Q: The target is a UspA domain-containing protein from Streptosporangiaceae.

Target sequence: MNQPKIVVGINGSMASQAALRWAAAEGLLRDARVEAVYAWEWSGGLHAHYAPLSNRTSREDERQAALDVATQAVRELGEHHVTPVVVEGPPAQVLLRSTADADLLVLGAHEAESEPYPVINPVVSACLLRARCPVVVVLPGVTHGHPPAGVLAGSRA

Starting minibinder: RRYRVEELPEEAVEAFRRAGFTDEELEASQIYVNEAQGLIAVINRKGMFFYSARTKRLYRVAN

Here is the predicted structure of the unmutated complex.
Amino acid sequence: MNQPKIVVGINGSMASQAALRWAAAEGLLRDARVEAVYAWEWSGGLHAHYAPLSNRTSREDERQAALDVATQAVRELGEHHVTPVVVEGPPAQVLLRSTADADLLVLGAHEAESEPYPVINPVVSACLLRARCPVVVVLPGVTHGHPPAGVLAGSRA
Amino acid sequence: RRYRVEELPEEAVEAFRRAGFTDEELEASQIYVNEAQGLIAVINRKGMFFYSARTKRLYRVAN
Repeated sequence: MNQPKIVVGINGSMASQAALRWAAAEGLLRDARVEAVYAWEWSGGLHAHYAPLSNRTSREDERQAALDVATQAVRELGEHHVTPVVVEGPPAQVLLRSTADADLLVLGAHEAESEPYPVINPVVSACLLRARCPVVVVLPGVTHGHPPAGVLAGSRA
Repeated sequence: RRYRVEELPEEAVEAFRRAGFTDEELEASQIYVNEAQGLIAVINRKGMFFYSARTKRLYRVAN
């Protein structure tokens, strides 16, 4: 029997950090691998026209910066079994591809105090509509304990 | 396939009404249902929204 895999999407926000904390705790409960996936897009084609020759950012430099962000987010959890992973590509595409071999996708959202209901971004929306595994959406206001009640969608297992 | 408002579960229609949607707005909406995931998507002039049967809540997709 293969070990379960949980993928959590991160982007450095407080909502994604809450999702990351939730996913780390759930991984322990399920004895699952947890991958914290940070999707990044190389800026090279867009910035090349304006960059001085001596200061141009390479694709590898930008990948390393993305990895540093993902690593820092995982480090802020403390000692956890979570693996930071960076993947180049549009966030929704990256996350949806990861759901083909994942048992759970975890994403963050926030509740806007000025709106009557939680707001989810287009990446979360795409994952909810098209993911091939269950999706948990974590809300920061309800996630300071284990586990949150933020499951929005999923196939029955 | 697109659904009509009459085809939706009453609890979902009530959730949209409590959020301030009129019957006219719902009738003018594009409505999609994913039964396997327990989701109803509604798209209209107010934006894109999901109702989740699992959480019994509405969610708005940010612009």

A: All structures and binding outcomes here come from computed predictions of the interface, not from measurements.

Q: What does Gln37Lys/Val61Met do to the starting binder?

A: The pair is predicted to be damaging. Position 37 lies in a binder loop and position 61 in its fourth strand. Neither version can be placed reliably on the target, so contacts cannot explain the loss. The starting design remains the parent sequence.

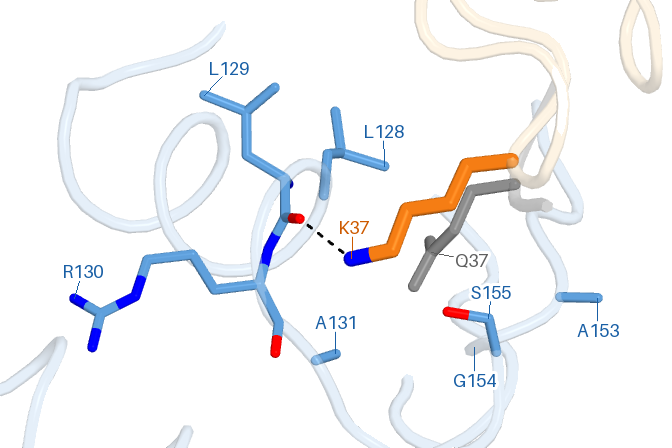
Gln37Lys near target Leu128, Leu129, Arg130 and Ala131, with the old side chain gray, the new one orange and target residues blue. Throughout, dashed lines are the polar contacts of just the one model drawn; the text follows the consensus of the predictions, so the two can differ.

Q: How about Val5Leu/Leu39Val/Leu58Ile?

A: Predicted binding is stronger, and this becomes the parent sequence. The binder now takes a defined position, with Val39 in its second strand against target Leu128 and Ile58 in its fourth against target Tyr117. Its loop residue Leu5 makes no consistent contact. All three mutations keep hydrophobic character while altering shape, which suggests a better fit, though none can be credited alone.

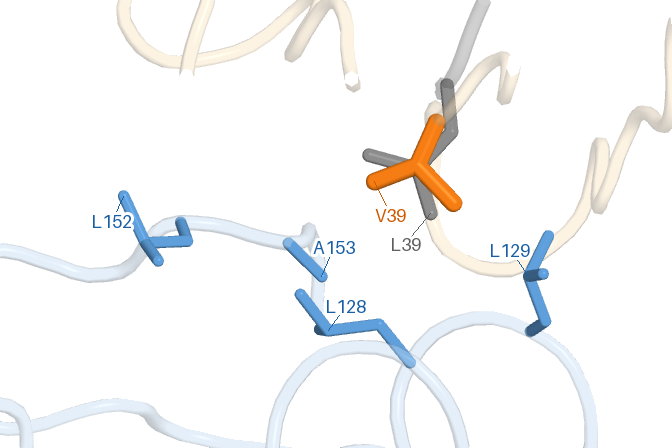
Leu39Val beside target Leu128, Leu129, Leu152 and Ala153.

Q: What follows from Phe50Leu, in the third strand?

A: A predicted gain, which is carried forward. The phenylalanine lies against target helix residues Ser125, Leu128 and Leu129, and leucine keeps the first two. Meanwhile binder Val39 reaches target Leu129, and binder Gln37 meets target Pro134. The smaller hydrophobic side chain may let its neighbors settle closer.

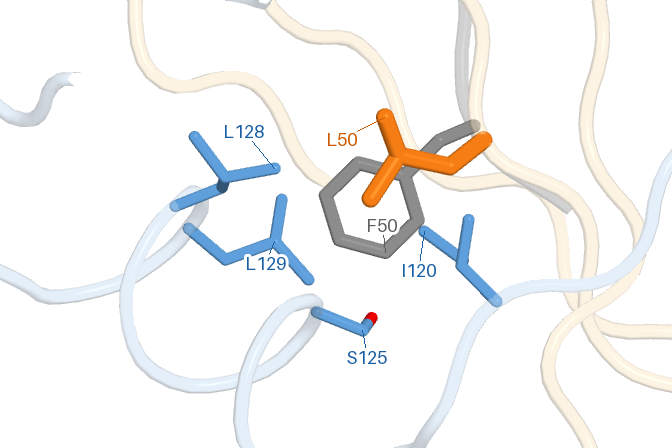
Phe50Leu with target Ile120, Ser125, Leu128 and Leu129.

Q: And Phe21Ile/Val39Ile/Val61Phe?

A: That is predicted to be severely deleterious, and it is dropped. In the parent sequence, loop residue Phe21 rests on target Tyr117, Val39 on target Leu128 and Leu129, and Val61 on target Pro122 and Ser125. The variant has no dependable placement. Removing one ring while enlarging both valines could spoil the fit, but the effects cannot be separated.

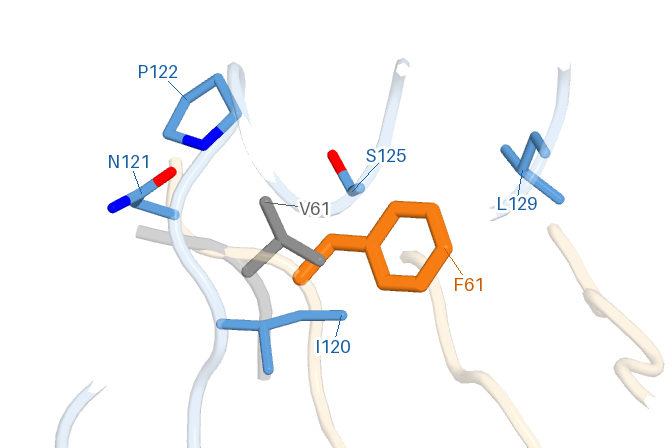
Val61Phe among target Ile120, Pro122, Ser125 and Leu129.

Q: What does Glu24Ala do in the second helix?

A: It is predicted to be neutral. Neither glutamate nor alanine consistently touches the target, which probably explains why losing the charge matters little. The parent sequence keeps Glu24.

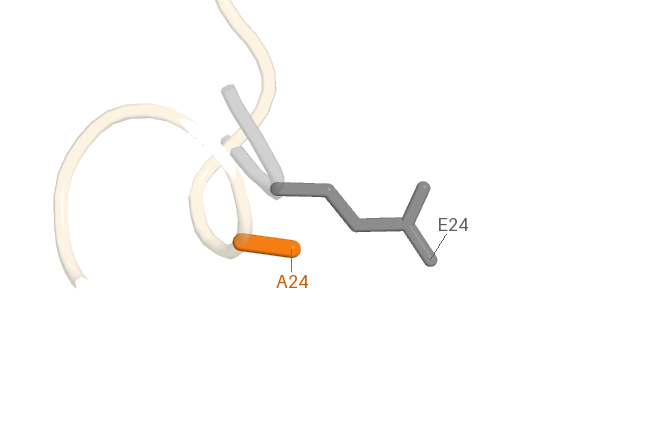
Glu24Ala, with no target residue close enough to be drawn.

Q: How does Phe49Val fare, in the third strand?

A: Predicted binding is weaker, so Phe49 stays. Its ring lies against target Tyr117, whereas valine finds no steady partner. Binder Val61 gains contact with target Ile120, but binder Ala19 loses its backbone hydrogen bond to Tyr117, and binder Gln37 loses its contact with target Pro134 and its hydrogen bond to target Val135. The large ring may help seat the binder as a whole.

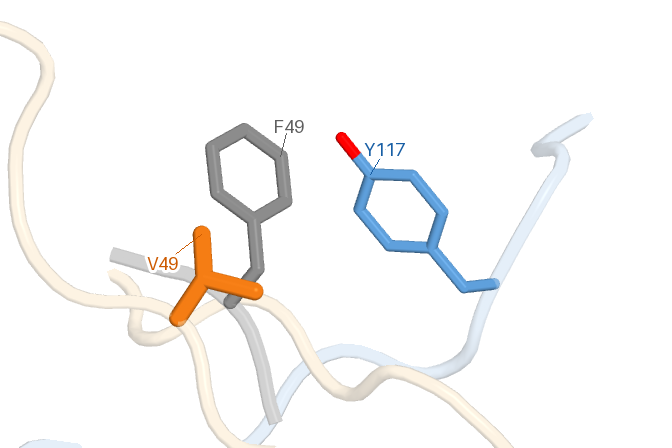
Phe49Val beside target Tyr117.

Q: What about the loop mutation Thr55Leu?

A: It is predicted to be tolerated, without a gain, and is not kept. Threonine only grazes target Gly150 and Val151, while leucine sits against target Val151 and Leu152. Binder Arg57, however, loses contact with target Pro118, possibly offsetting the added hydrophobic packing.

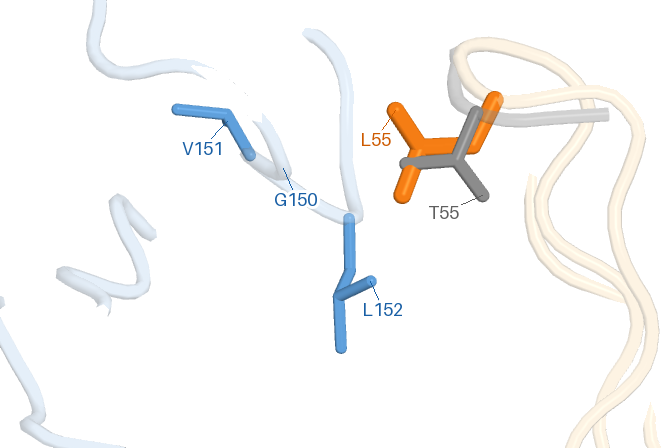
Thr55Leu with target Gly150, Val151 and Leu152.

Q: What happens with Ala19Leu/Phe49Met/Val61Met?

A: The predicted loss is large, and the parent sequence stands. Before the change, Ala19 in the binder's first helix and Phe49 both engage target Tyr117, while binder Val61 meets target Pro122 and Ser125. Afterward the binder cannot be positioned with confidence. Losing the ring at 49 fits the Phe49Val result, but bulkier side chains at 19 and 61 may also contribute.

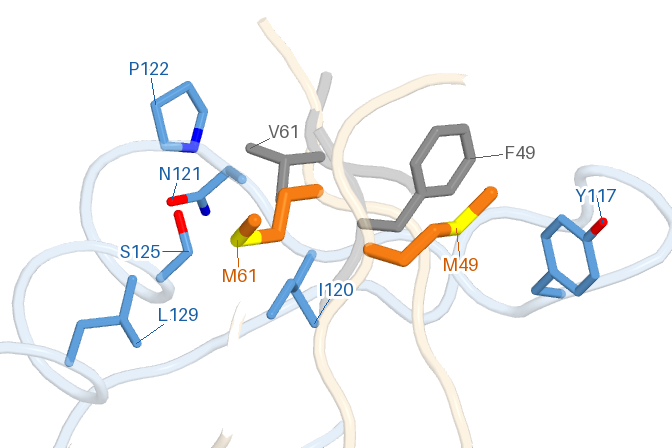
Val61Met and Phe49Met with target Tyr117, Ile120, Pro122 and Ser125.

Q: And Ile58Leu/Ala62Pro?

A: The pair is predicted to be deleterious and is discarded. Binder position 58 touches target Tyr117 either way. The binder's loop residue Ala62 shares a backbone hydrogen bond with target Ile120, which proline trades for contact with target Val119 and Pro122. Binder Gln37 also loses contact with target Pro134. Proline has no amide hydrogen to donate, a plausible cause that this round does not isolate.

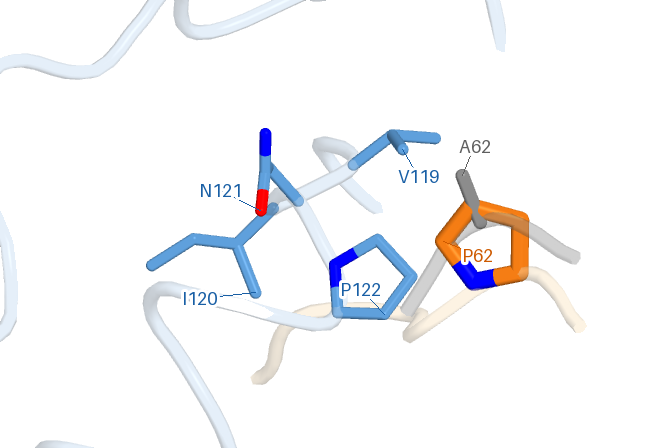
Ala62Pro alongside target Val119, Ile120, Asn121 and Pro122.

Q: What does Arg57Pro do in the fourth strand?

A: Predicted binding is far weaker, so Arg57 stays. The arginine forms salt bridges with target Glu111 and Glu113 and leans on target Pro118; with proline, no reliable complex emerges. Proline both removes the positive charge and suits a strand poorly, and either could matter.

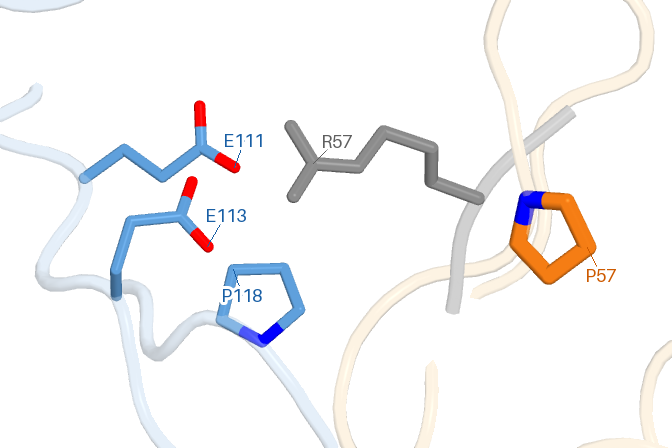
Arg57Pro laid onto the parent sequence's pose, with target Glu111, Glu113 and Pro118.

Q: How does Gln37Val turn out?

A: It is predicted to be damaging and is not kept. Glutamine hydrogen-bonds to the backbone of target Cys133 and Val135 and lies against target Pro134 and Val135. Valine only brushes target Leu128, Ala131 and Cys133. This stretch of target backbone appears to need a polar partner, which valine's side chain cannot provide.

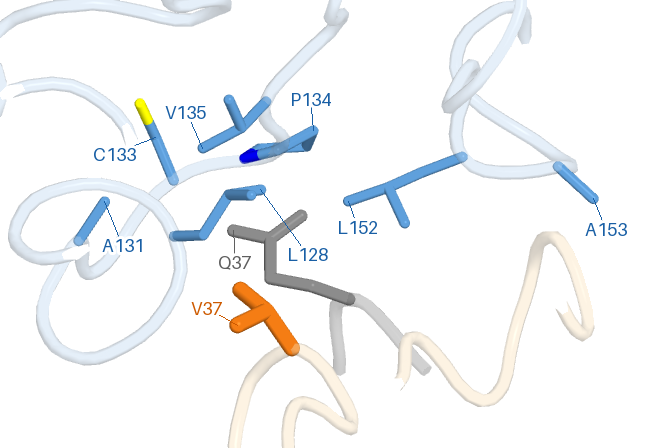
Gln37Val near target Leu128, Ala131, Cys133, Pro134 and Val135.

Q: What about Ala41Gly/Lys46Arg/Arg57Gln?

A: Together they are predicted to be neutral, leaving the parent sequence unchanged. In the binder's second strand, Gly41 retains little of alanine's contact with target Leu129. Its loop residue Arg46 skims target Tyr117, where lysine has no steady contact. Binder Gln57 gives up the salt bridges and only grazes target Glu111 and Pro118, while binder Leu50 gains target Ile120. Unless the other mutations compensate, the charge at 57 is dispensable, which suggests that proline's harm there comes from the backbone.

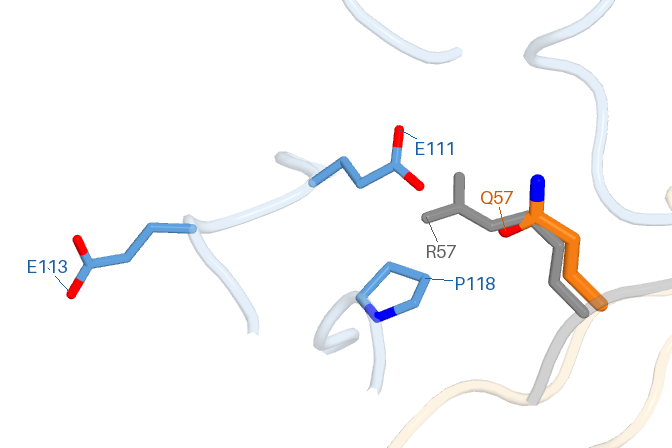
Arg57Gln with target Glu111, Glu113 and Pro118.

Q: What comes of Gln37Asn/Ala41Gly?

A: This pair is predicted to be beneficial, and both enter the parent sequence. Asparagine preserves glutamine's hydrogen bonds to target Cys133 and Val135, while glycine again loosens contact with target Leu129. Binder Asn34 adds a hydrogen bond to the backbone of target Ala131, and binder Leu50 and Arg54 reach target Ile120 and Ala153, respectively. Shorter side chains may allow a closer approach with the amide intact, though neither mutation is tested alone.

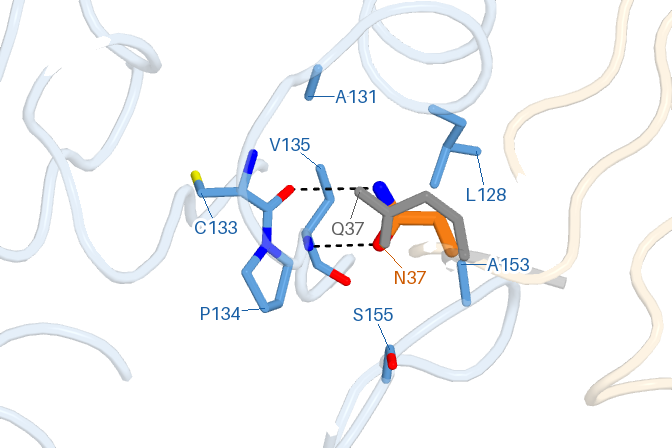
Gln37Asn beside target Ala131, Cys133, Pro134 and Val135.

Q: And Asn37Leu/Tyr59Asp?

A: They bring a large predicted loss and are dropped. The binder shifts, and its Leu37 lies against target Pro118, Ile120, Leu128 and Val137 without asparagine's hydrogen bonds. In the binder's fourth strand, Tyr59 covers target Pro118, Ile120 and Leu152, whereas aspartate holds no steady contact. Binder Asn34, Leu50 and Arg54 lose interactions too. Both mutations look mismatched, one removing a polar partner for backbone and the other offering charge to a hydrophobic patch, but their shares are unknown.

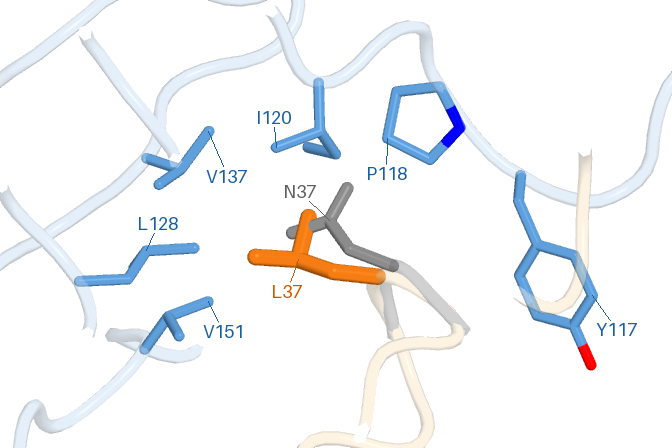
Asn37Leu with the old binder laid onto the new pose, near target Pro118, Ile120, Leu128 and Val137.

Q: What is the effect of Ala19Val/Asn34Met/Leu50Glu?

A: It is predicted to be highly damaging, so the parent sequence stands. Before the mutations, binder Ala19 hydrogen-bonds to target Tyr117, first-strand Asn34 bonds to the backbone of target Leu128, Leu129 and Ala131, and Leu50 nestles among target Ile120, Ser125, Leu128 and Leu129. The variant docks differently: its Val19 grazes target Ser43 and Gly44, its Met34 meets target Val69 and Gln72, and its Glu50 hydrogen-bonds to target Gly12 and Tyr38. Losing the amide and putting charge in a largely hydrophobic site could each disfavor the original arrangement.

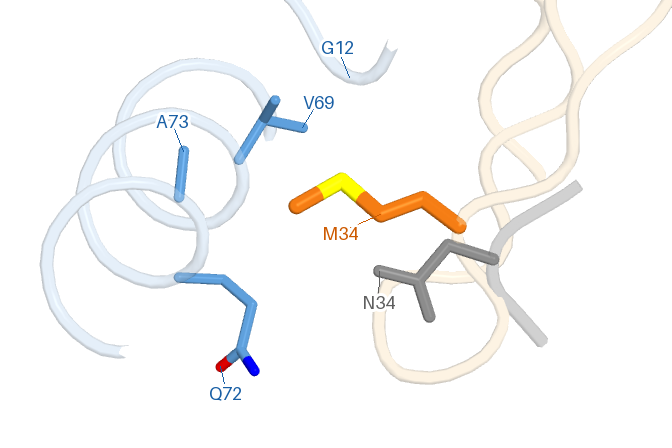
Asn34Met with the old binder laid onto the new pose, near target Gly12, Val69, Gln72 and Ala73.

Q: How does the loop mutation Ala36Ile fare?

A: It is predicted to be advantageous and joins the parent sequence. Alanine scarcely reaches target Ser155, whereas isoleucine lies along target Arg132, Cys133 and Pro134. Binder Asn37 adds a hydrogen bond to the backbone of target Leu128, although binder Arg54 loses target Ala153. The larger side chain probably helps by covering more of the target loop beside these hydrogen bonds.

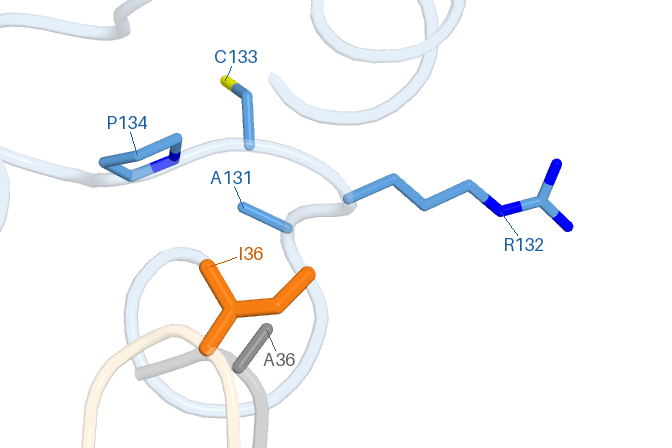
Ala36Ile with target Ala131, Arg132, Cys133 and Pro134.

Q: What does Thr55Leu do in this parent sequence?

A: Predicted binding is again about the same, and Thr55 stays. Either side chain contacts target Leu152. With leucine, binder Leu50 loses target Ser125 and binder Arg57 loses target Pro118, so the extra hydrophobic bulk seems to offer no net benefit.

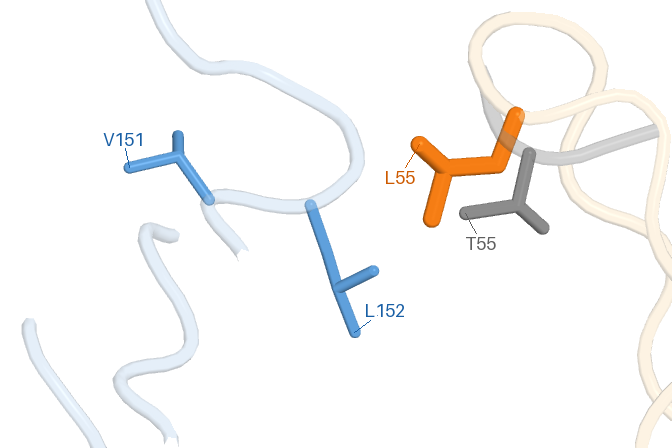
Thr55Leu beside target Val151 and Leu152.

Q: Which design is best overall?

A: The one carrying Val5Leu/Ala36Ile/Gln37Asn/Leu39Val/Ala41Gly/Phe50Leu/Leu58Ile. Its predicted binding is far stronger than the starting design's, and its interface is modelled with confidence.

Final sequence: RRYRLEELPEEAVEAFRRAGFTDEELEASQIYVNEINGVIGVINRKGMFLYSARTKRIYRVAN

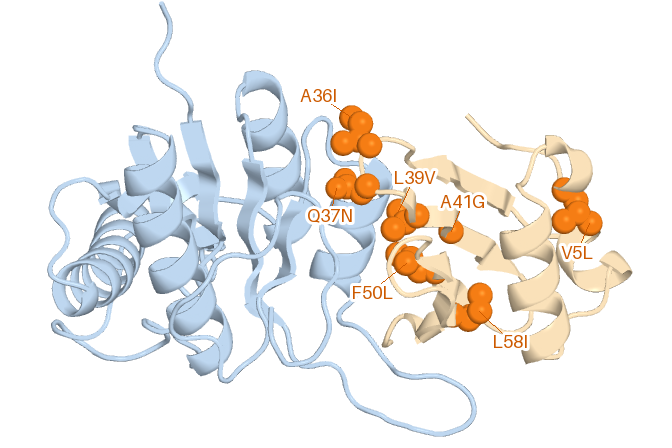
The whole final complex, with the target pale blue, the binder pale orange and side chains that differ from the start as orange spheres.

Q: What does this target want from a binder?

A: The predictions favor hydrophobic packing flanked by hydrogen bonds to the target's backbone. On one side, binder Arg60 and Ala62 pair backbone to backbone with the target loop containing Pro118 and Ile120, which binder Tyr59 also covers. Target Tyr117 is surrounded by binder Ala19, Phe21, Phe49 and Ile58, with the clearest case for an aromatic ring at 49.

Against the target helix, the predictions favor modest aliphatic side chains, as in binder Val39, Leu50 and Val61. Along the target backbone from Leu128 to Val135, they favor amides at binder positions 34 and 37, with isoleucine at 36 adding packing. Binder positions 24 and 55 accept the replacements tried, and the salt bridge from 57 may be optional.

They disfavor valine at binder positions 37 and 49, and proline at 57. Combined mutations also argue, less certainly, against proline at 62, acidic side chains at 50 or 59, and added bulk at 61.